# Side-chain replacements in a minibinder for a VRR-NUC domain protein

Target, a VRR-NUC domain protein: MNLAKIPADIPVFGDVNFRGKCPLETPEQISFLTLLRREFPDLAEIAVHIRNEGKRSKRQGAQQKAEGMNTGASDIVIPCEPPILIELKRRDHTLSSTSNEQLKYLINAQKLGAFACYALGAVGAMEAVRVWHTTKTAR

Starting binder: RLPFFANLNDDQVYAIALALVRAARLGMSISPSVVAHVLSNPRSRRRFRRAMEREGAGDLFDRAERAARAR

Predicted complex (target, then binder):
């Protein structure tokens, strides 16, 4: 993932220096939801996965659009206040990619008041939620 | 307003509707911004309304729509 193209006001949670073998994004998402259920059970009850996976199967035309738009990314939405939007990436960020469309999505969500971020692995995603929890009480 | 969610399919709209129903039943604060975004597209709005009515939450849909418009 090219960290240099991410504006400073879009946080990236996790260890940006980690390198090596690590789970794919789907196993990390499952791990995140397990951890979230333990620490923030009410948030886990309402967490939603928004994936563009339903169009990869037929004729490849839809797959070509999905590959250009958001392939390999999990969109996690928690519709609490403010809403949490997490683009979950692998723990080693060099093994993941981010598109300009994914970045525009997070920037737009942040302008609308969302807590919008990238997260490196399940641990990074839990760091994001903990920061959200701490900062929401400052309002 | 700029789109909050791009390219929502029917399953994704239903999942968001279920999450909002669950949040309301738990007494949690739900995001009017998420609701307003779903409502900004007529197709998403129809599917969201149908999903909430299927869950017996048609009155919740009406209240959520009013709250999102008041923002």

Every structure and outcome here is a computed prediction, with no affinity measurement behind it.

## p.Leu2Val + p.Asn9Glu + p.Ala15Phe + p.Met28Tyr

Binder Leu2 rests on target Asn108, Ala15 grazes target Val48, Met28 covers target Asp42 and Ile46, and Asn9 has no steady partner. Are these replacements worth keeping?

No, predicted binding declines sharply. The candidate cannot be placed reliably on the target, so no single replacement can be blamed.

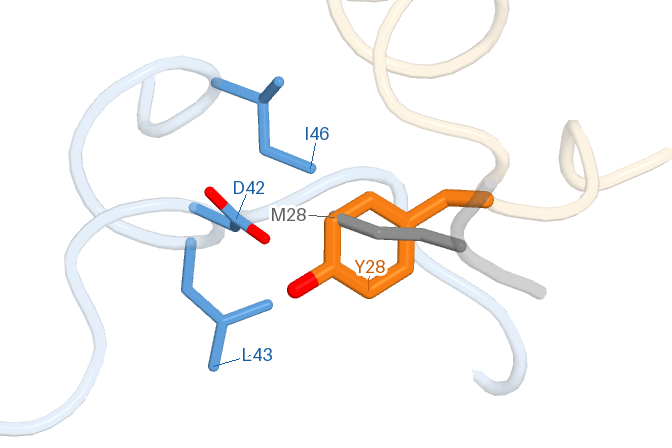
Close-up of p.Met28Tyr, with the old side chain gray, the new one orange, and target Asp42, Leu43 and Ile46 blue. Throughout, dashed lines are the polar contacts of just the one model drawn; the text counts only contacts that most of the models share.

## p.Phe5Met + p.Leu8Val + p.Ala23Glu + p.Val34Thr

Binder Phe5 lies against target Ile50 and Val77, and Val34 against target Pro79 and Pro83. Binder Leu8 and Ala23 brush target Ile50 and Ile46, respectively. What do these replacements do to the interaction?

They are predicted to loosen it greatly, leaving no dependable binding arrangement. Polar glutamate and threonine may suit these nonpolar surfaces poorly.

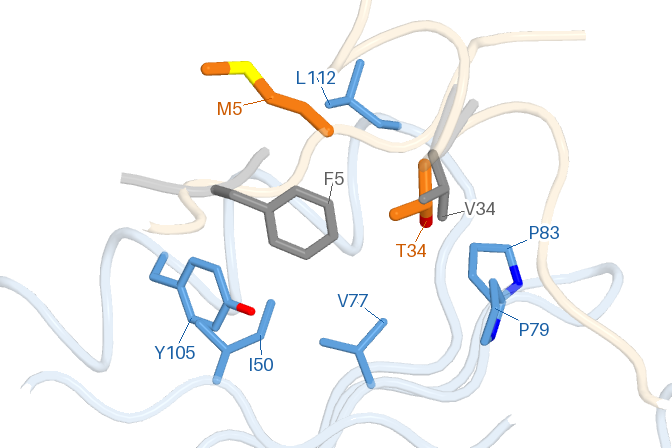
p.Phe5Met and p.Val34Thr, overlaid on the earlier design's pose, with target Ile50, Val77, Pro79 and Pro83.

## p.Ser33Ala

Ser33, in the binder's second helix, makes no lasting target contact. Should alanine be avoided here?

No, it boosts predicted binding and is carried forward. Ala33 also lacks a partner, but binder Leu2 gains a backbone hydrogen bond to target Asn108. Alanine favors helices more than serine does, so the benefit may be indirect.

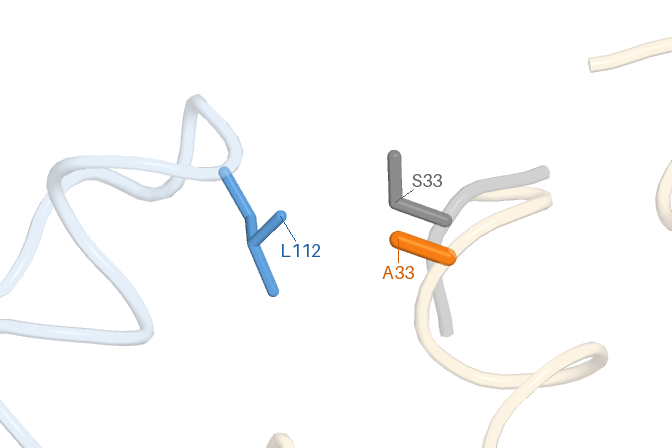
p.Ser33Ala with target Leu112.

## p.Leu2Tyr + p.Ala19Gln + p.Ser29His + p.Pro32Val

Binder Leu2 meets target Lys104 and Asn108, and Ala19 sits on target Ile46. Binder Ser29 and Pro32 skim the target loop around Glu81. Which binds more tightly, this candidate or the best design so far?

The best design so far does, by a wide predicted margin. No trustworthy complex emerges for the candidate, leaving the cause unresolved.

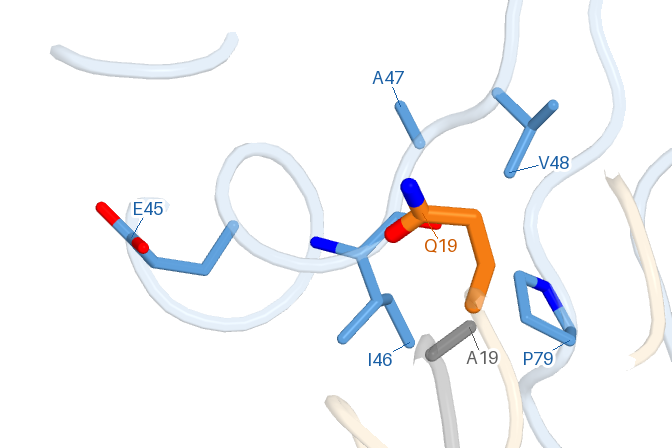
p.Ala19Gln with target Glu45, Ile46, Val48 and Pro79.

## p.Pro3Ala + p.Ala15Ser + p.Ile30Asn

Binder Pro3 leans on target Tyr105, and its backbone hydrogen-bonds to target Asn108. Binder Ala15 and Ile30 graze target Val48 and Pro79, respectively. Is this candidate a gain or a loss?

Seemingly a loss for predicted binding. Ala3 still meets target Tyr105, but binder positions 2 and 3 lose their hydrogen bonds to target Asn108, while Ser15 and Asn30 make only glancing contacts. Proline's rigidity may help position the binder's opening loop, though its effect is not isolated.

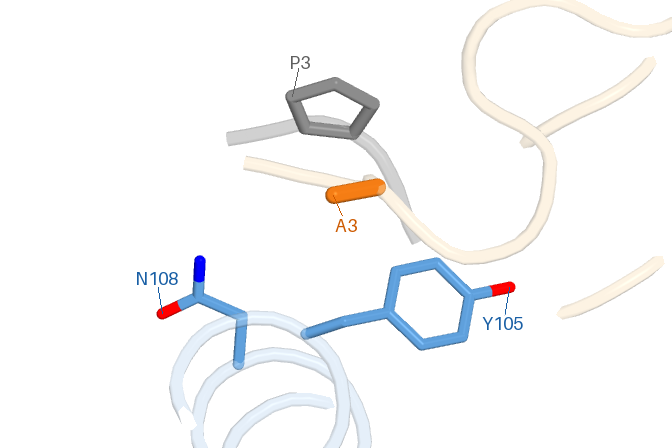
p.Pro3Ala with target Tyr105 and Asn108.

## p.Ala23Trp

Ala23, in the binder's first helix, nestles against target Ile46. Does tryptophan sacrifice binding strength?

Yes, much of the predicted strength goes, and the binder has no clear placement. A site that fits a methyl group probably lacks room for an indole ring.

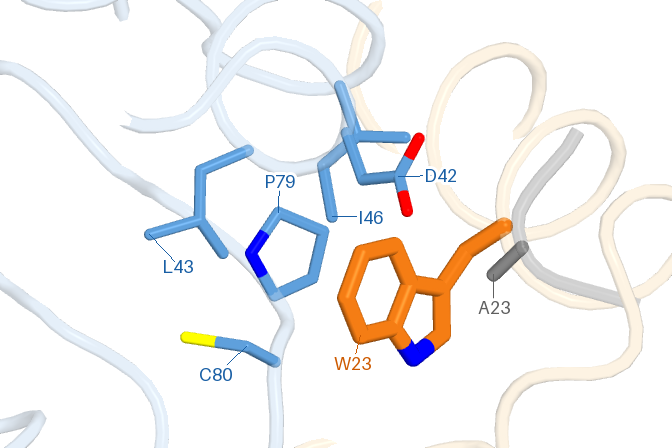
p.Ala23Trp with target Asp42, Ile46, Pro79 and Cys80.

## p.Phe5Gln

In the best design so far, binder Phe5 presses on target Val77 and Leu85. Would glutamine be worth keeping?

No, modelled binding declines. Gln5 meets target Tyr105 instead, binder Phe4 leaves target Ala109 and Ala114, and binder Leu2 loses its hydrogen bond to target Asn108. A polar amide seems a poor substitute for a ring on these hydrophobic strands.

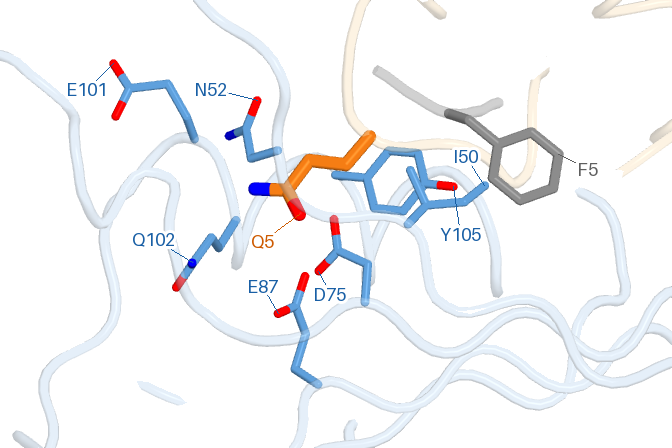
p.Phe5Gln with target Ile50, Asn52 and Tyr105.

## p.Ile16Leu + p.Arg22Lys + p.Met28Ile + p.Ser29Arg

In the binder's first helix, Ile16 contacts target Ile50, and Arg22 brushes target Glu45 and Ile46. In the following loop, Met28 covers target Asp42 and Ile46, and Ser29 skims target Pro79 through Glu81. What happens to the interaction?

It is predicted to tighten, and all four replacements stay. Ile28 and Lys22 keep their predecessors' partners, Leu16 only grazes target Val48, and Arg29 settles against target Glu81. A positive charge beside that glutamate may help, but the credit cannot be divided.

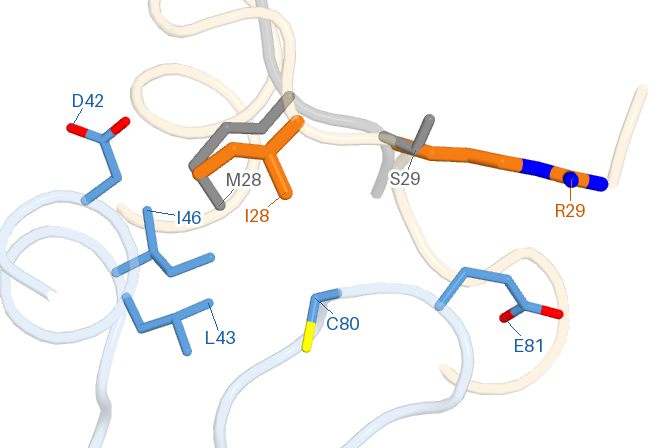
p.Met28Ile and p.Ser29Arg with target Asp42, Ile46, Cys80 and Glu81.

## p.Asn41Asp

Binder Asn41 lies in a loop without steady target contact. Should aspartate be avoided?

Yes, predicted binding drops. Asp41 has no partner either, and binder Pro3 loses contact with target Tyr105. The contacts do not explain this distant effect.

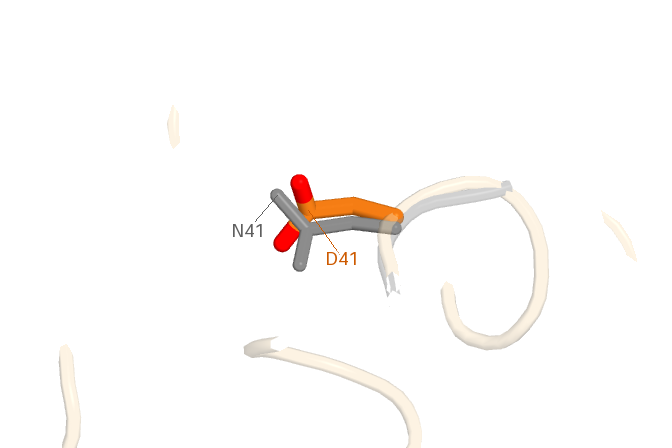
p.Asn41Asp, with no target residue close enough to draw.

## p.Leu2Val + p.Phe5Leu

Binder Leu2 now just reaches target Leu112, while Phe5 spans target Ile50, Val77 and Leu85. Does this candidate or the best design so far bind more tightly?

The prediction favors the best design so far. Val2 brushes target Asn108 and Leu112, Leu5 merely skims target Val77, Leu85 and Tyr105, and binder Pro3 comes away from that tyrosine. Thinner packing at position 5 is a plausible cause.

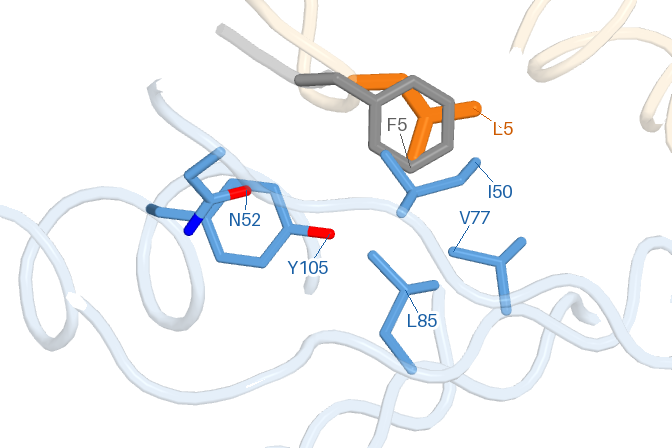
p.Phe5Leu with target Ile50, Val77, Leu85 and Tyr105.

## p.Ala6Arg + p.Ile28Leu

Binder Ala6 rests against target Asn52 and Tyr105, with a backbone hydrogen bond to the asparagine. Binder Ile28 covers target Asp42 and Ile46. Is this pair a gain or a loss?

Seemingly a large loss in computed binding. Arg6 retains only target Tyr105, and Leu28 only target Asp42. Binder Phe5 and Arg29 also lose their packing against target Leu85 and Glu81, respectively. Arginine's bulk, leucine's different branching, or both may unseat these loops.

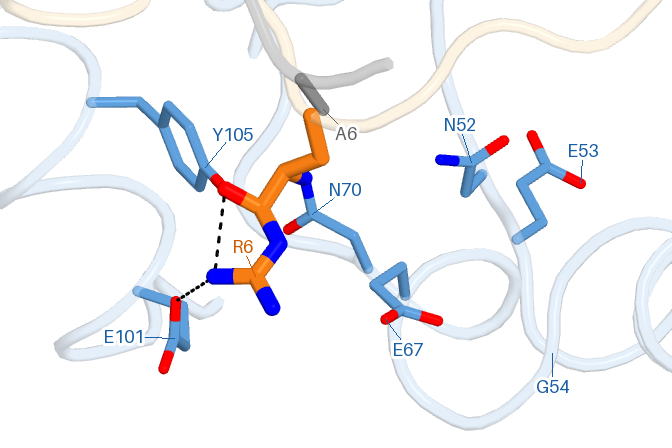
p.Ala6Arg with target Asn52, Glu53 and Tyr105.

## p.Phe5Leu

Binder Phe5 still spans target Ile50, Val77 and Leu85. Does leucine alone sacrifice binding strength?

Yes, predicted strength falls. Leu5 again makes only light contact with target Val77, Leu85 and Tyr105. Being hydrophobic is apparently not enough: this patch seems to need the reach and broad face of the ring.

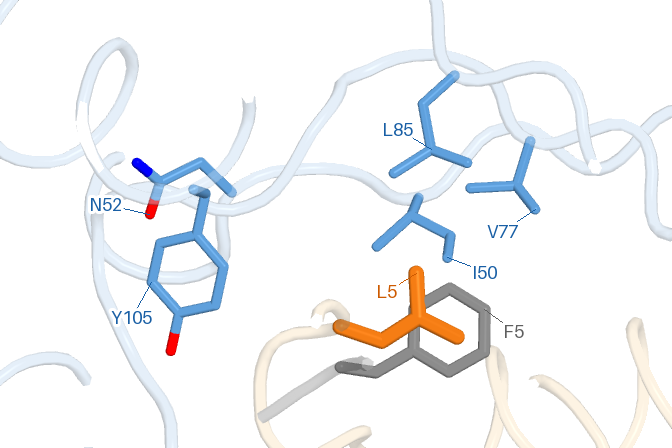
p.Phe5Leu with target Ile50, Asn52, Val77 and Leu85.

## p.Leu2Pro + p.Pro32Ala + p.Arg71Met

Binder Leu2 and Arg71, at opposite ends of the chain, graze target Leu112, and Pro32 grazes target Glu81. Are these replacements worth adopting?

Yes, predicted binding improves, and all three are kept. Pro2 and Ala32 make the same faint contacts, and Met71 has no steady partner. The contacts leave the gain unexplained, although proline might stiffen the opening loop.

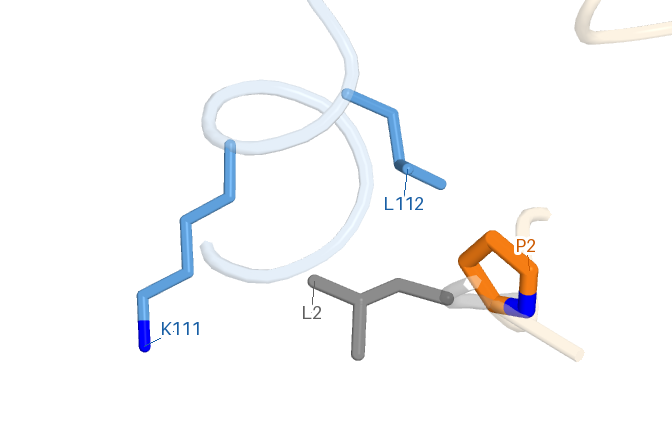
p.Leu2Pro with target Lys111 and Leu112.

## p.Leu20Phe + p.His37Ser

Leu20, in the binder's first helix, sits on target Pro79, while His37, in the second, has no regular partner. What does this pair do to the interaction?

It tightens the modelled interaction and is carried forward. Phe20 stays on target Pro79, and Ser37 remains unengaged. The gain comes although binder Pro3 and Ala6 leave target Tyr105, and Arg29 loses a backbone hydrogen bond with target Glu81. Aromatic rings stack well on proline, which may contribute, but neither replacement is tested alone.

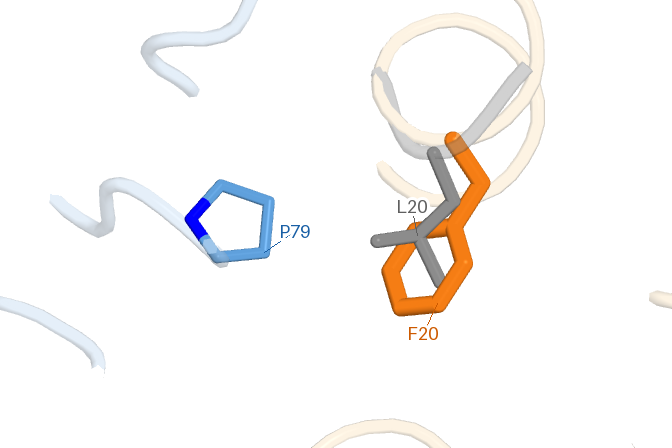
p.Leu20Phe with target Pro79.

## p.Phe4Asn + p.Asn9Ile + p.Ala23Val + p.Val34Ala

Binder Phe4 fits among target Pro83, Ala109, Leu112 and Ala114. Binder Asn9 brushes target Glu53, Ala23 meets target Ile46, and Val34 covers target Pro79 and Pro83. Should this combination be avoided?

Yes, predicted binding drops steeply, and no credible complex forms. Shrinking hydrophobic side chains at binder positions 4 and 34, or crowding position 23, could be responsible.

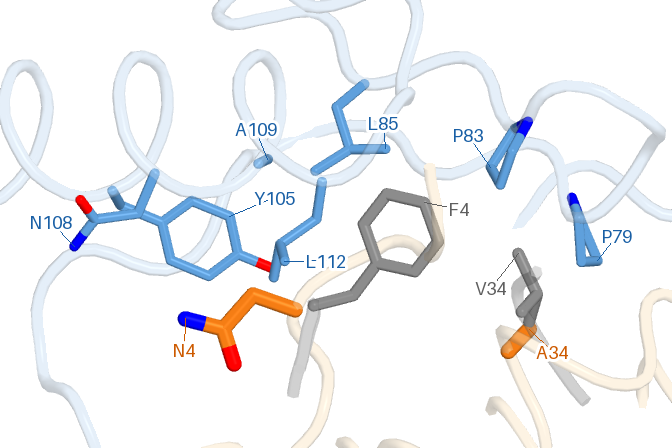
p.Phe4Asn and p.Val34Ala with target Pro79, Pro83, Ala109 and Leu112.

## p.Ala19Met

Ala19, in the binder's first helix, lies against target Ile46. Which binds more tightly, the methionine candidate or the best design so far?

The best design so far is predicted to bind far more tightly. Met19 reaches target Ile46, Val48 and Pro79, and binder Lys22 gains a salt bridge and hydrogen bond with target Glu45. However, binder Pro2, Phe20 and Ala23 lose their packing against target Asn108, Pro79 and Ile46, respectively. The longer side chain probably wedges the helix out of position.

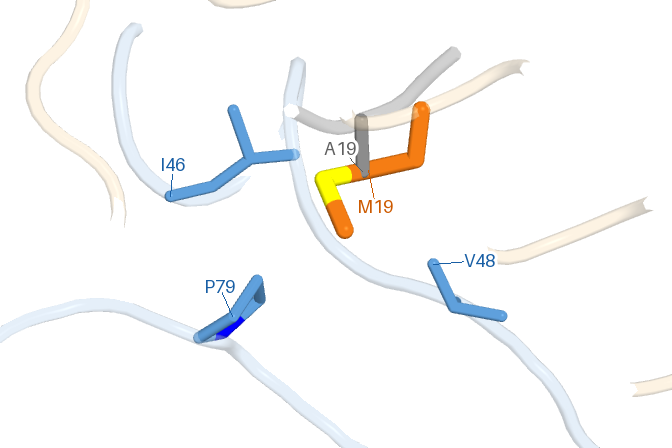
p.Ala19Met with target Ile46, Val48 and Pro79.

## p.Met52Leu

Met52, in the binder's third helix, has no persistent target contact. Is leucine a gain or a loss?

Seemingly neither: predicted binding is about the same, and the replacement is not kept. Leu52 also has no partner, and binder Pro2 loses its packing against target Asn108. A conservative change away from the interface presumably matters little.

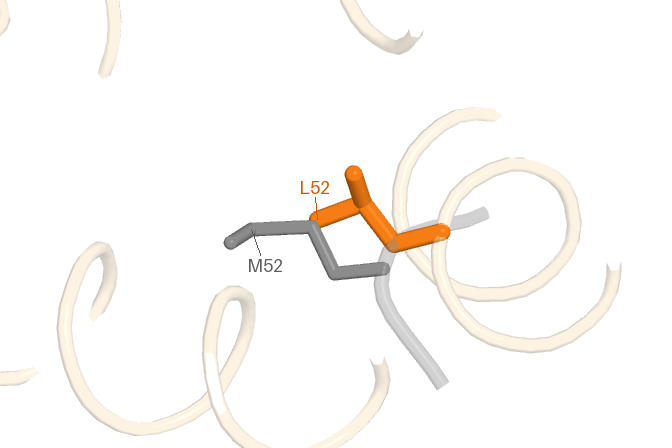
p.Met52Leu, with no target residue near enough to show.

## What this target wants from a binder

The best design overall carries p.Leu2Pro + p.Ile16Leu + p.Leu20Phe + p.Arg22Lys + p.Met28Ile + p.Ser29Arg + p.Pro32Ala + p.Ser33Ala + p.His37Ser + p.Arg71Met. It is predicted to bind far better than the starting binder, with a confidently modelled interface.

Its sequence: RPPFFANLNDDQVYALALAFVKAARLGIRISAAVVASVLSNPRSRRRFRRAMEREGAGDLFDRAERAARAM

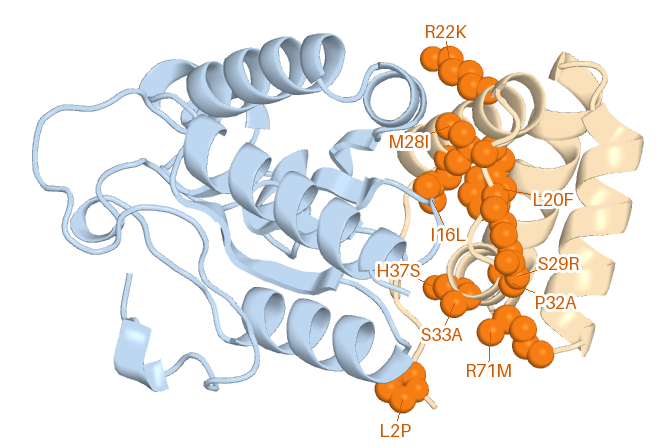
The whole final complex, with the target pale blue, the binder pale orange, and side chains that differ from the start as orange spheres.

The predictions favor aromatic anchors in the binder's opening loop: Phe4 among target Pro83, Ala109, Leu112 and Ala114, and Phe5 on target Ile50 and Val77. Beside them, the backbones of binder Pro2 and Pro3 hydrogen-bond to target Asn108.

Along the binder's first helix, they favor small Ala19 and Ala23 against target Ile46, flanked by larger nonpolar side chains: Leu16 on target Val48 and Ile50, Phe20 on target Pro79, and Leu26 on target Asp42 and Glu45. Further along, branched Ile28 covers target Asp42, Ile46 and Cys80, and Val34 covers target Pro79 and Pro83. Binder Gln12 and Ser31 hydrogen-bond to the target backbone at Arg51 and Pro79, respectively.

The clearest predicted penalties come from bulk at binder positions 19 and 23, leucine or glutamine at 5, and aspartate at 41. Shrinking positions 4 and 34 also looks risky, though that evidence comes only from combined replacements.